Designing a minibinder against a plant PB1 domain

The target is a PB1 domain-containing protein from flowering plants: MVSETQSNTSEAIKFLCSYGGIIHPRSTDGKLRYVGGITRVLSVDRSISFTELIVKLDEFCGYSVTLRCQLPNGDLDTLISIKSDEDLTNIIAVYDEAALMSKSAPSKIRAILSPPKSLNQISPNTSTVNLSSSKSSGSCSPVST

The starting binder has 63 residues: MKKLIIIFDDEMSEEDLAFLNKLLNQYLYSGMTKKELKEEVKKYPDFFDKYDLYDIVEYFLDD

In silico complex, binder last:
Amino acid sequence: MVSETQSNTSEAIKFLCSYGGIIHPRSTDGKLRYVGGITRVLSVDRSISFTELIVKLDEFCGYSVTLRCQLPNGDLDTLISIKSDEDLTNIIAVYDEAALMSKSAPSKIRAILSPPKSLNQISPNTSTVNLSSSKSSGSCSPVST
Amino acid sequence: MKKLIIIFDDEMSEEDLAFLNKLLNQYLYSGMTKKELKEEVKKYPDFFDKYDLYDIVEYFLDD
């Protein structure tokens, strides 16, 4: 048996990411829903670092965002901030455990992306679009460390 | 409210993506009931299994 061909649990994990919309209570029961904006499925390696993940998410939005995730049995009212590799590892583990308890495949991790509160107006796509697509030696250089 | 826009990475063809978005927006804006949406989903098990879409449907159901 070739384990490489059957490595679902060690290969990819998916996020259901929403941005550009609002969290809005339903009039019927007050339960929160995400309304409008864009919702995107992002597939990444289960070993992805927090830094790599946030870079992908920043590219989606065109500005810096904060990442908040919903617990598998949670609500949009009780989102968990993901700010480190440890936080990321923990939320993945919670989803894996929920799937194991239900004897099902893990659900996509529900993620809400928001601009930082301290930035009223984020200047969109000013400098990075042309520079990083044309010249790979530019801002990606580790000189600033 | 605005239409729902779902974007996948390059795993889903333009045709399949249009079908998914059309189905979900029919539920949200064209009076399709939750029961009718679930019945439509059951007609296409290969599609929904291929892209792992059942949880997405559940996230957008308005109970």

The site lies mainly on the target's strands. Binder Ile5 and Ile7 pair backbone to backbone with target Thr39 and Val41, while a binder helix rests Ile56 and Tyr59 on target Leu16. Binder Glu11 forms a salt bridge with target Lys14, as do binder Asp52 and Asp55 with target Lys108.

All structures and binding outcomes here are computed, not measured. Each mutant is compared with the working design, the best so far, and its changes are kept only if it improves on that design.

Q: With Ile5Thr + Asp52Glu, does the binder hold the target any differently?

A: Yes, it is predicted to hold better, and both changes stay. Thr5 keeps the pairing with target Thr39, extends it to Gly37 and touches Ile38. The longer Glu52 moves its salt bridge from target Lys108 to Lys14. Either change could be responsible.

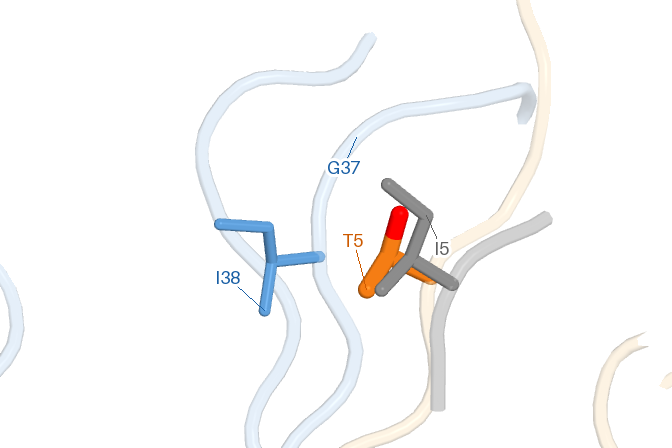
Ile5Thr beside target Gly37 and Ile38, with the old side chain gray, the new one orange and target residues blue. Each close-up shows one of several predicted models, with close polar atoms joined by dashes; only those that persist from model to model count as bonds in the text.

Q: Is Lys3Tyr + Asp9Glu enhancing, neutral or detrimental?

A: Detrimental, by prediction. Binder position 3 remains at the fringe. Asp9 pairs with target Val41 and touches Leu42, whereas Glu9 lies against target Phe60 instead, so lost backbone pairing may be the cost.

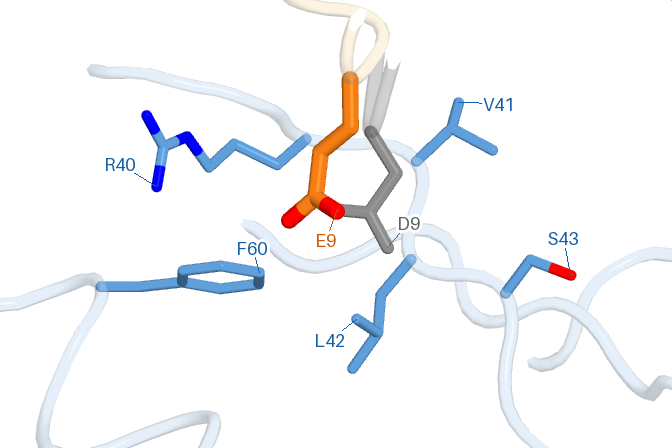
Asp9Glu near target Val41, Leu42 and Phe60.

Q: Does Asp49Lys gain or lose affinity?

A: Neither; predicted affinity is about the same. Neither side chain has a lasting contact with the target, which probably explains why the charge reversal is tolerated. Asp49 stays.

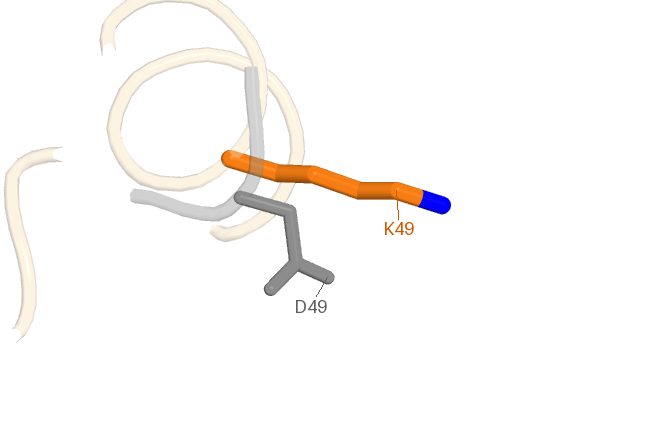
Asp49Lys, with no target residue close enough to draw.

Q: How does Leu53Trp fare against the working design?

A: It is predicted to do far worse. Leu53 only grazes target Lys108, yet the mutant cannot be placed reliably on the target. The bulky indole may disturb the binder helix that carries Ile56 and Tyr59.

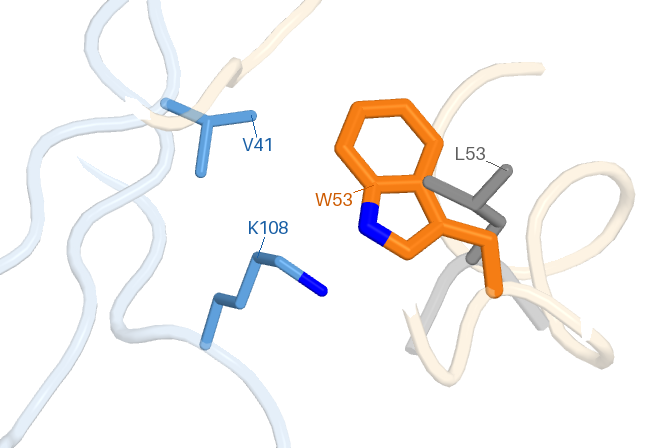
Leu53Trp overlaid on the earlier pose, near target Val41 and Lys108.

Q: Imagine a binder differing only by Leu4Thr + Asp63Gln. How would its affinity compare?

A: Predicted affinity is higher, and both changes are kept. Binder position 4 remains peripheral. Asp63 merely brushes target Arg26, but Gln63 lies against target Arg33 and Leu76 and hydrogen-bonds to Arg26 and the Tyr34 backbone. A longer, neutral amide seems to suit this spot, although the pair of changes does not isolate it.

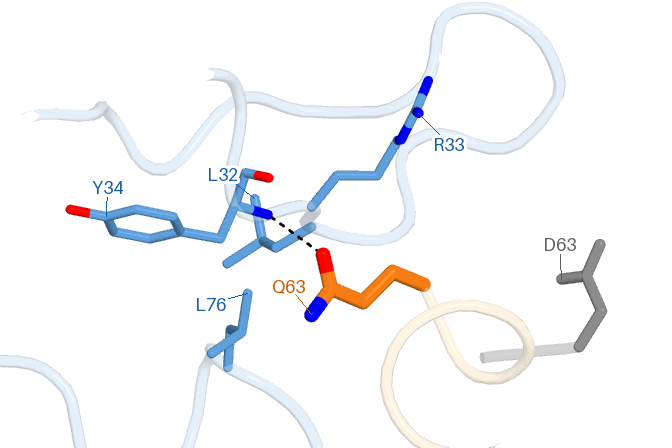
Asp63Gln in an overlay, near target Arg33, Tyr34 and Leu76.

Q: If we swap in Lys2Pro, does the binder's hold change?

A: Yes, the modelled hold improves, and Pro2 stays. Position 2 gives up its contact with target Val35, and the binder strand slips by a residue, so Ile6 replaces Thr5 opposite target Gly37 and Thr39. Proline's restricted backbone may encourage this, but the contacts do not clearly explain the gain.

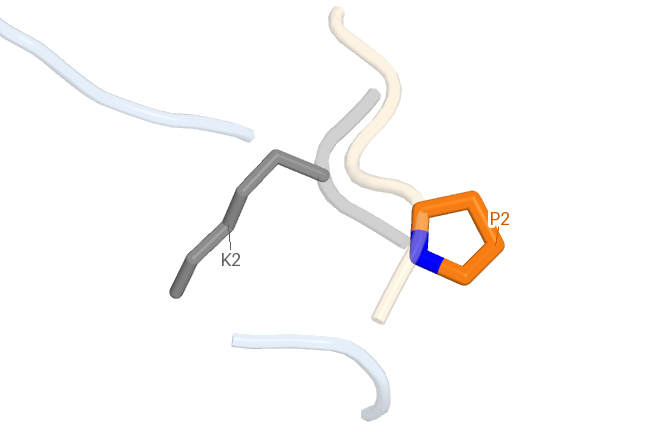
Lys2Pro in an overlay, with no target residue close enough to draw.

Q: Would you class Ile6Phe + Tyr59Glu + Gln63Val as enhancing, neutral or detrimental?

A: Strongly detrimental in the prediction, and the binder shifts. Phe6 loses the pairing with target Gly37 and Thr39. Glu59 gives up tyrosine's packing against target Leu16 and Arg110, and Val63 has no amide to bond with target Tyr34. Any of these losses could matter.

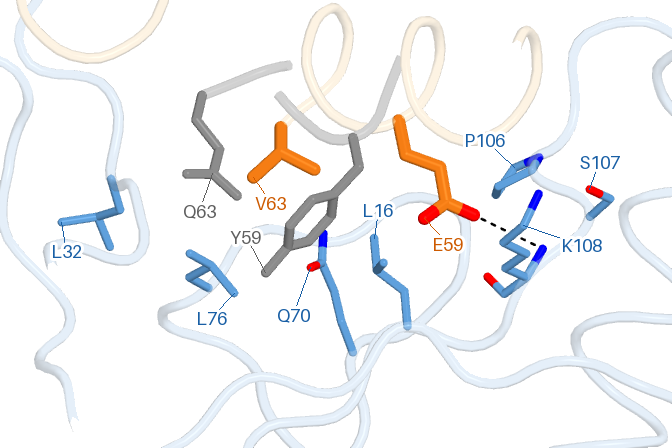
Tyr59Glu + Gln63Val near target Leu16, Leu76 and Lys108.

Q: Does Lys3Tyr + Glu58Gln gain or lose affinity?

A: It is predicted to lose a great deal, and no dependable bound arrangement emerges. Beforehand, Lys3 rests on target Val35 and Glu58 skims target Arg110. Such modest contacts do not explain so large a loss.

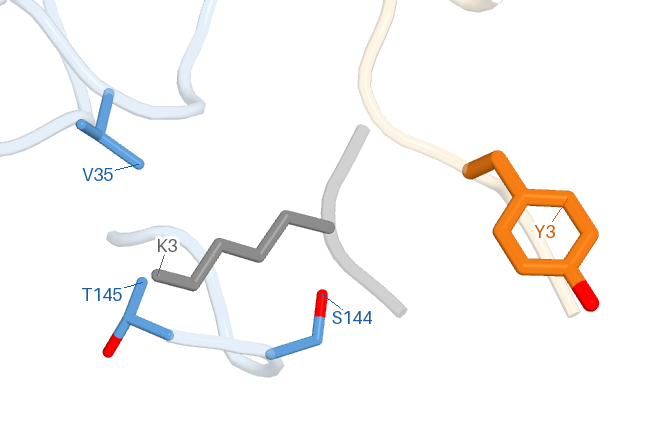
Lys3Tyr overlaid on the earlier pose, near target Val35, Ser144 and Thr145.

Q: How does Thr4Asn + Ile6Trp + Phe8Tyr affect the binder?

A: It is expected to fall far below the working design. The strand pairing survives, but Trp6 loses isoleucine's contact with target Ile38 and the binder shifts, breaking its Asp62 salt bridge to target Arg110. Larger rings may force that move.

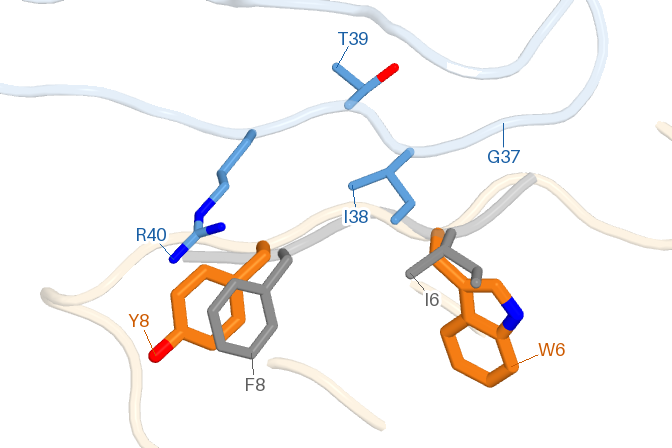
Ile6Trp + Phe8Tyr along target Gly37 through Arg40.

Q: Suppose the binder carries Ile6Asn + Leu28Glu + Ile56Glu. How would its affinity compare?

A: Predicted affinity is far lower, with no trustworthy placement. In the working design, Ile6 covers target Ile38, Ile56 covers target Leu16, and Leu28 hardly reaches target Arg33. All become polar, and a charge against leucine is one plausible penalty.

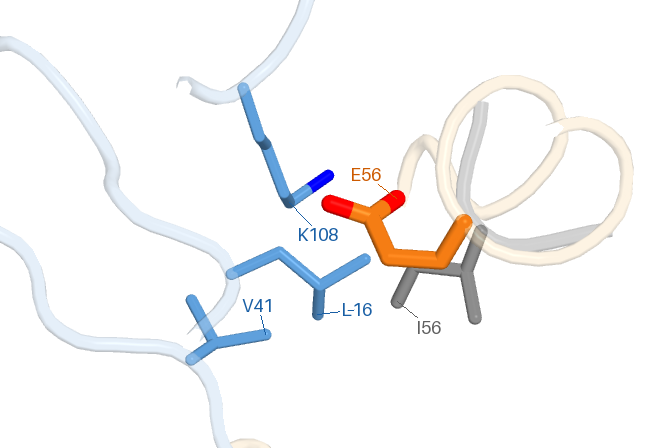
Ile56Glu overlaid on the earlier pose, near target Leu16, Val41 and Lys108.

Q: Does Asp9Leu + Gln63Asp alter the binder's hold?

A: Yes, the predicted hold weakens sharply. Position 9 touches target Val41 either way, but Asp63 loses target Arg33 and Tyr34. Aspartate is shorter and lacks glutamine's side-chain hydrogen-bond donor, which may contribute. Salt bridges to target Lys14 and Arg110 also disappear.

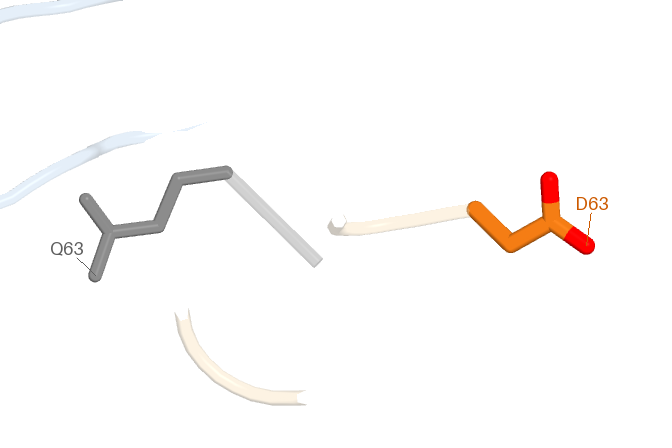
Gln63Asp in an overlay, with no target residue close enough to draw.

Q: Is the effect of Glu52Arg enhancing, neutral or detrimental?

A: Detrimental, as modelled. Arg52 finds a hydrogen bond to the backbone of target Pro106 but forfeits the salt bridge with Lys14. Sitting near target Lys14 and Lys108, this position probably prefers an acid.

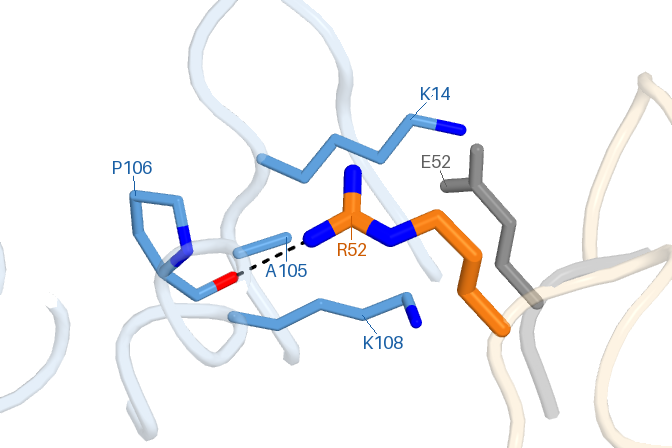
Glu52Arg near target Lys14, Pro106 and Lys108.

Q: Does affinity rise or fall with Tyr59Phe + Gln63Asp?

A: Computed affinity falls steeply. Phe59 still lies against target Leu16 and Arg110 but has no hydroxyl to bond with Ser18. Asp63 again loses target Arg33 and Tyr34, so the missing hydroxyl cannot be singled out.

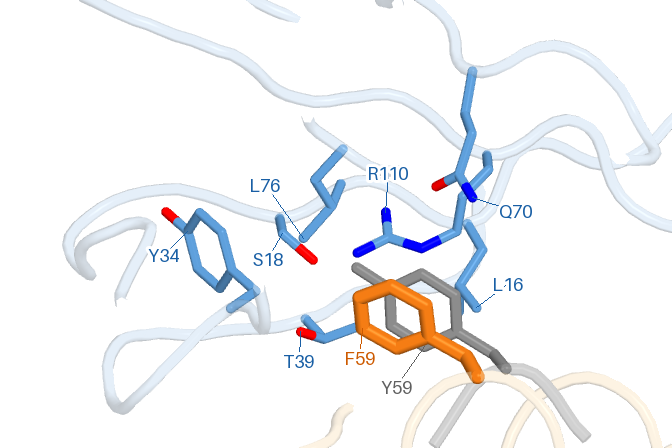
Tyr59Phe near target Leu16, Ser18, Tyr34 and Arg110.

Q: How does Phe8Pro + Glu15Lys + Leu24Met fare against the working design?

A: It is predicted to do better, and all three changes are kept. Binder positions 15 and 24 make no stable target contact before or after. Pro8, lacking a backbone NH, gives up Phe8's pairing with target Thr39 and Val41. The strand slips back, returning Thr5 to target Gly37, while binder Thr4 bonds to target Gly36. Proline may favor this alignment, though its effect is not isolated.

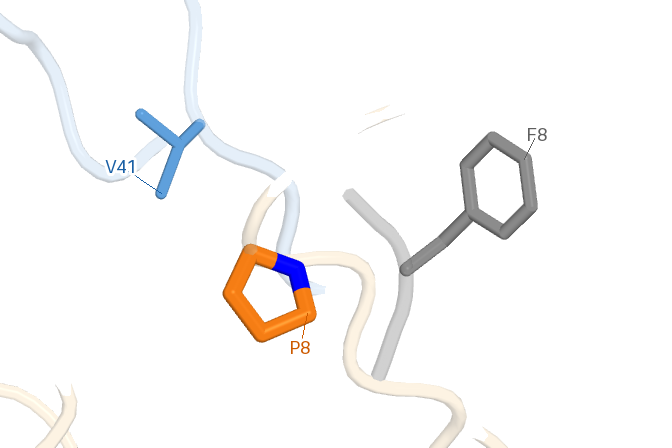
Phe8Pro in an overlay, beside target Val41.

Q: Picture a version with Tyr59Ala + Gln63Asn. How would its affinity compare?

A: It is predicted to be much lower. Ala59 scarcely reaches target Leu16 and Arg110, and Asn63 loses target Arg33 and Tyr34. Shortening both side chains probably loosens this end of the binder.

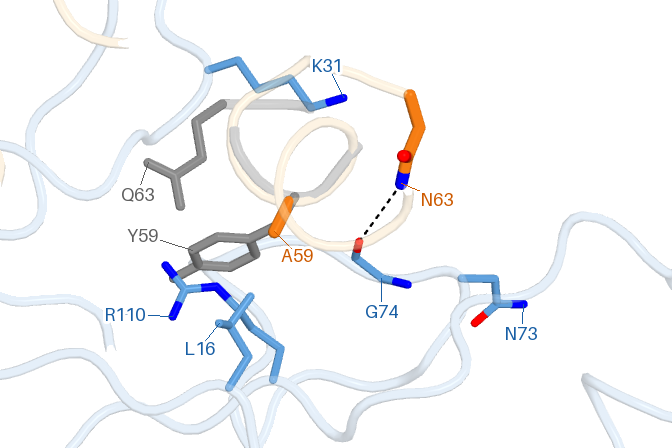
Tyr59Ala + Gln63Asn in an overlay, near target Leu16, Lys31 and Arg110.

Q: With Thr4Leu + Thr5Ile + Gln63Asn, does the binder hold on differently?

A: Yes, far more weakly in the prediction. Leu4 loses threonine's hydrogen bond to target Gly36, while Ile5 preserves the strand pairing. Asn63 touches target Arg33 this time but bonds to Gln70 instead of Tyr34. The lost bonds may matter, as may the broken salt bridge from binder Asp10 to target Arg40.

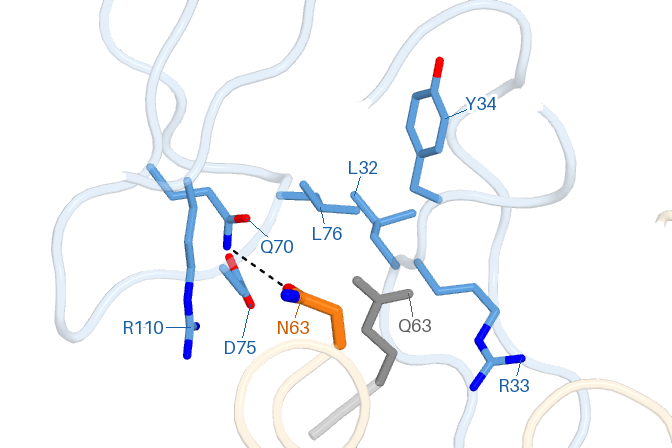
Gln63Asn near target Arg33, Tyr34, Gln70 and Leu76.

Q: Is Glu52Arg + Asp55His + Glu58Ile enhancing, neutral or detrimental?

A: Severely detrimental by prediction, leaving the binder's placement uncertain. The changes remove the acids that pair with target Lys14 and Lys108, along with one near Arg110. Lost charge complementarity is a likely reason.

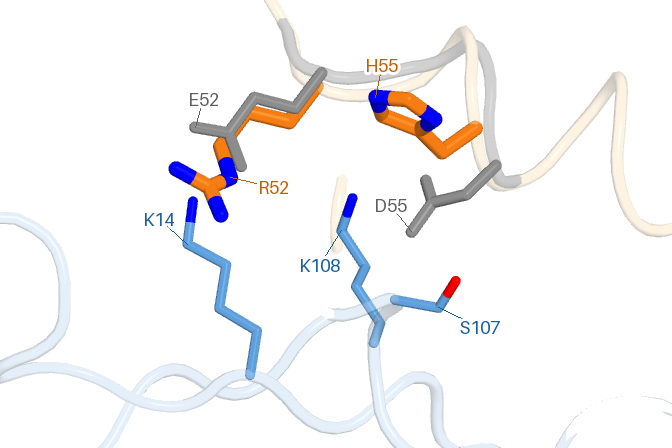
Glu52Arg + Asp55His overlaid on the earlier pose, near target Lys14, Ser107 and Lys108.

Q: Does Gln63Tyr gain or lose affinity?

A: It loses predicted affinity. Glutamine rests on target Arg33 and bonds to the Tyr34 backbone, whereas tyrosine finds no lasting contact. This lone change suggests that glutamine itself contributes.

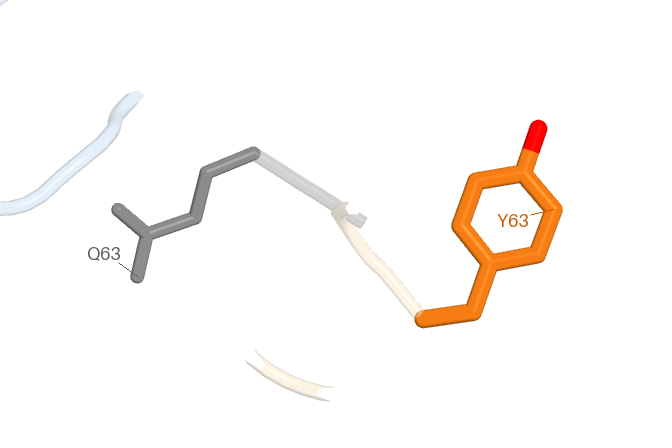
Gln63Tyr in an overlay, with no target residue close enough to draw.

Q: How does Ile7Tyr + Pro8Glu affect the binder?

A: It is expected to perform far worse. Glu8 touches target Val41, but binder Tyr7 loses isoleucine's backbone pairing with that residue. Bonds from binder Thr4 and Asp10 to target Gly36 and Arg40 also vanish, suggesting a less well seated strand.

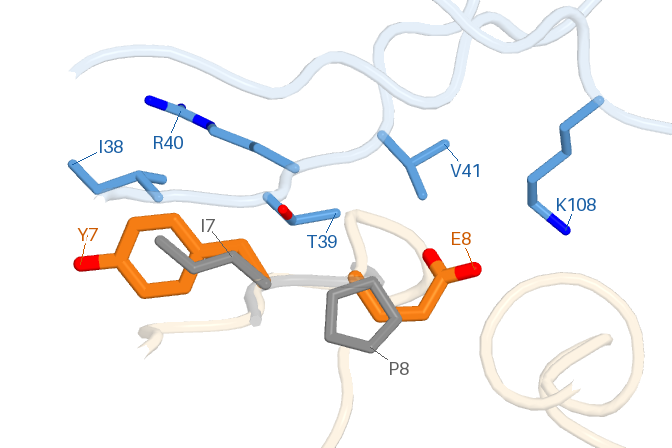
Ile7Tyr + Pro8Glu near target Thr39, Arg40 and Val41.

The best design carries Lys2Pro + Leu4Thr + Ile5Thr + Phe8Pro + Glu15Lys + Leu24Met + Asp52Glu + Asp63Gln. It is predicted to bind far better than the starting binder, with a confidently modelled interface.

Its sequence is: MPKTTIIPDDEMSEKDLAFLNKLMNQYLYSGMTKKELKEEVKKYPDFFDKYELYDIVEYFLDQ

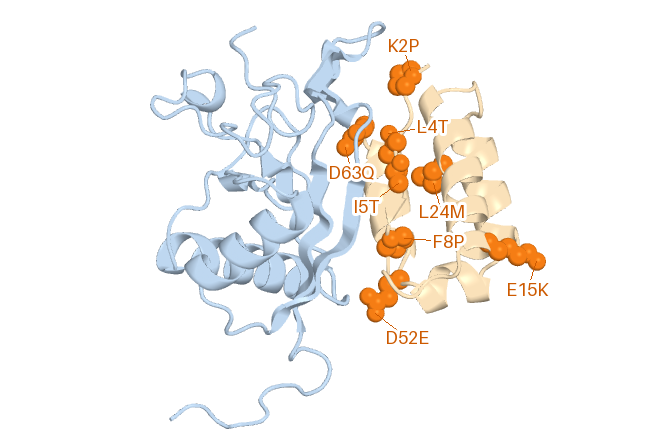
The final complex, with the target pale blue, the binder pale orange and side chains that differ from the start as orange spheres.

The predictions favor a binder strand paired along target Gly37 through Val41. The β-branched Thr5 and Ile7 carry that pairing, flanked by Thr4 bonding to target Gly36 and Asp10 bridging to target Arg40. Prolines at binder positions 2 and 8 suit this arrangement, while every mutant with an aromatic ring at 6 or 7 fares poorly, though always alongside other changes.

In and around the binder helix, they favor hydrophobic Ile56 and aromatic Tyr59 over target Leu16, with acids at 52 and 55 facing target Lys14 and Lys108. At the binder's end, they favor Gln63, whose amide reaches the backbone of target Tyr34. Single changes argue against tryptophan at 53, arginine at 52 and tyrosine at 63. Combined changes also caution against a charge at 56, a small or acidic residue at 59, and a shorter side chain at 63.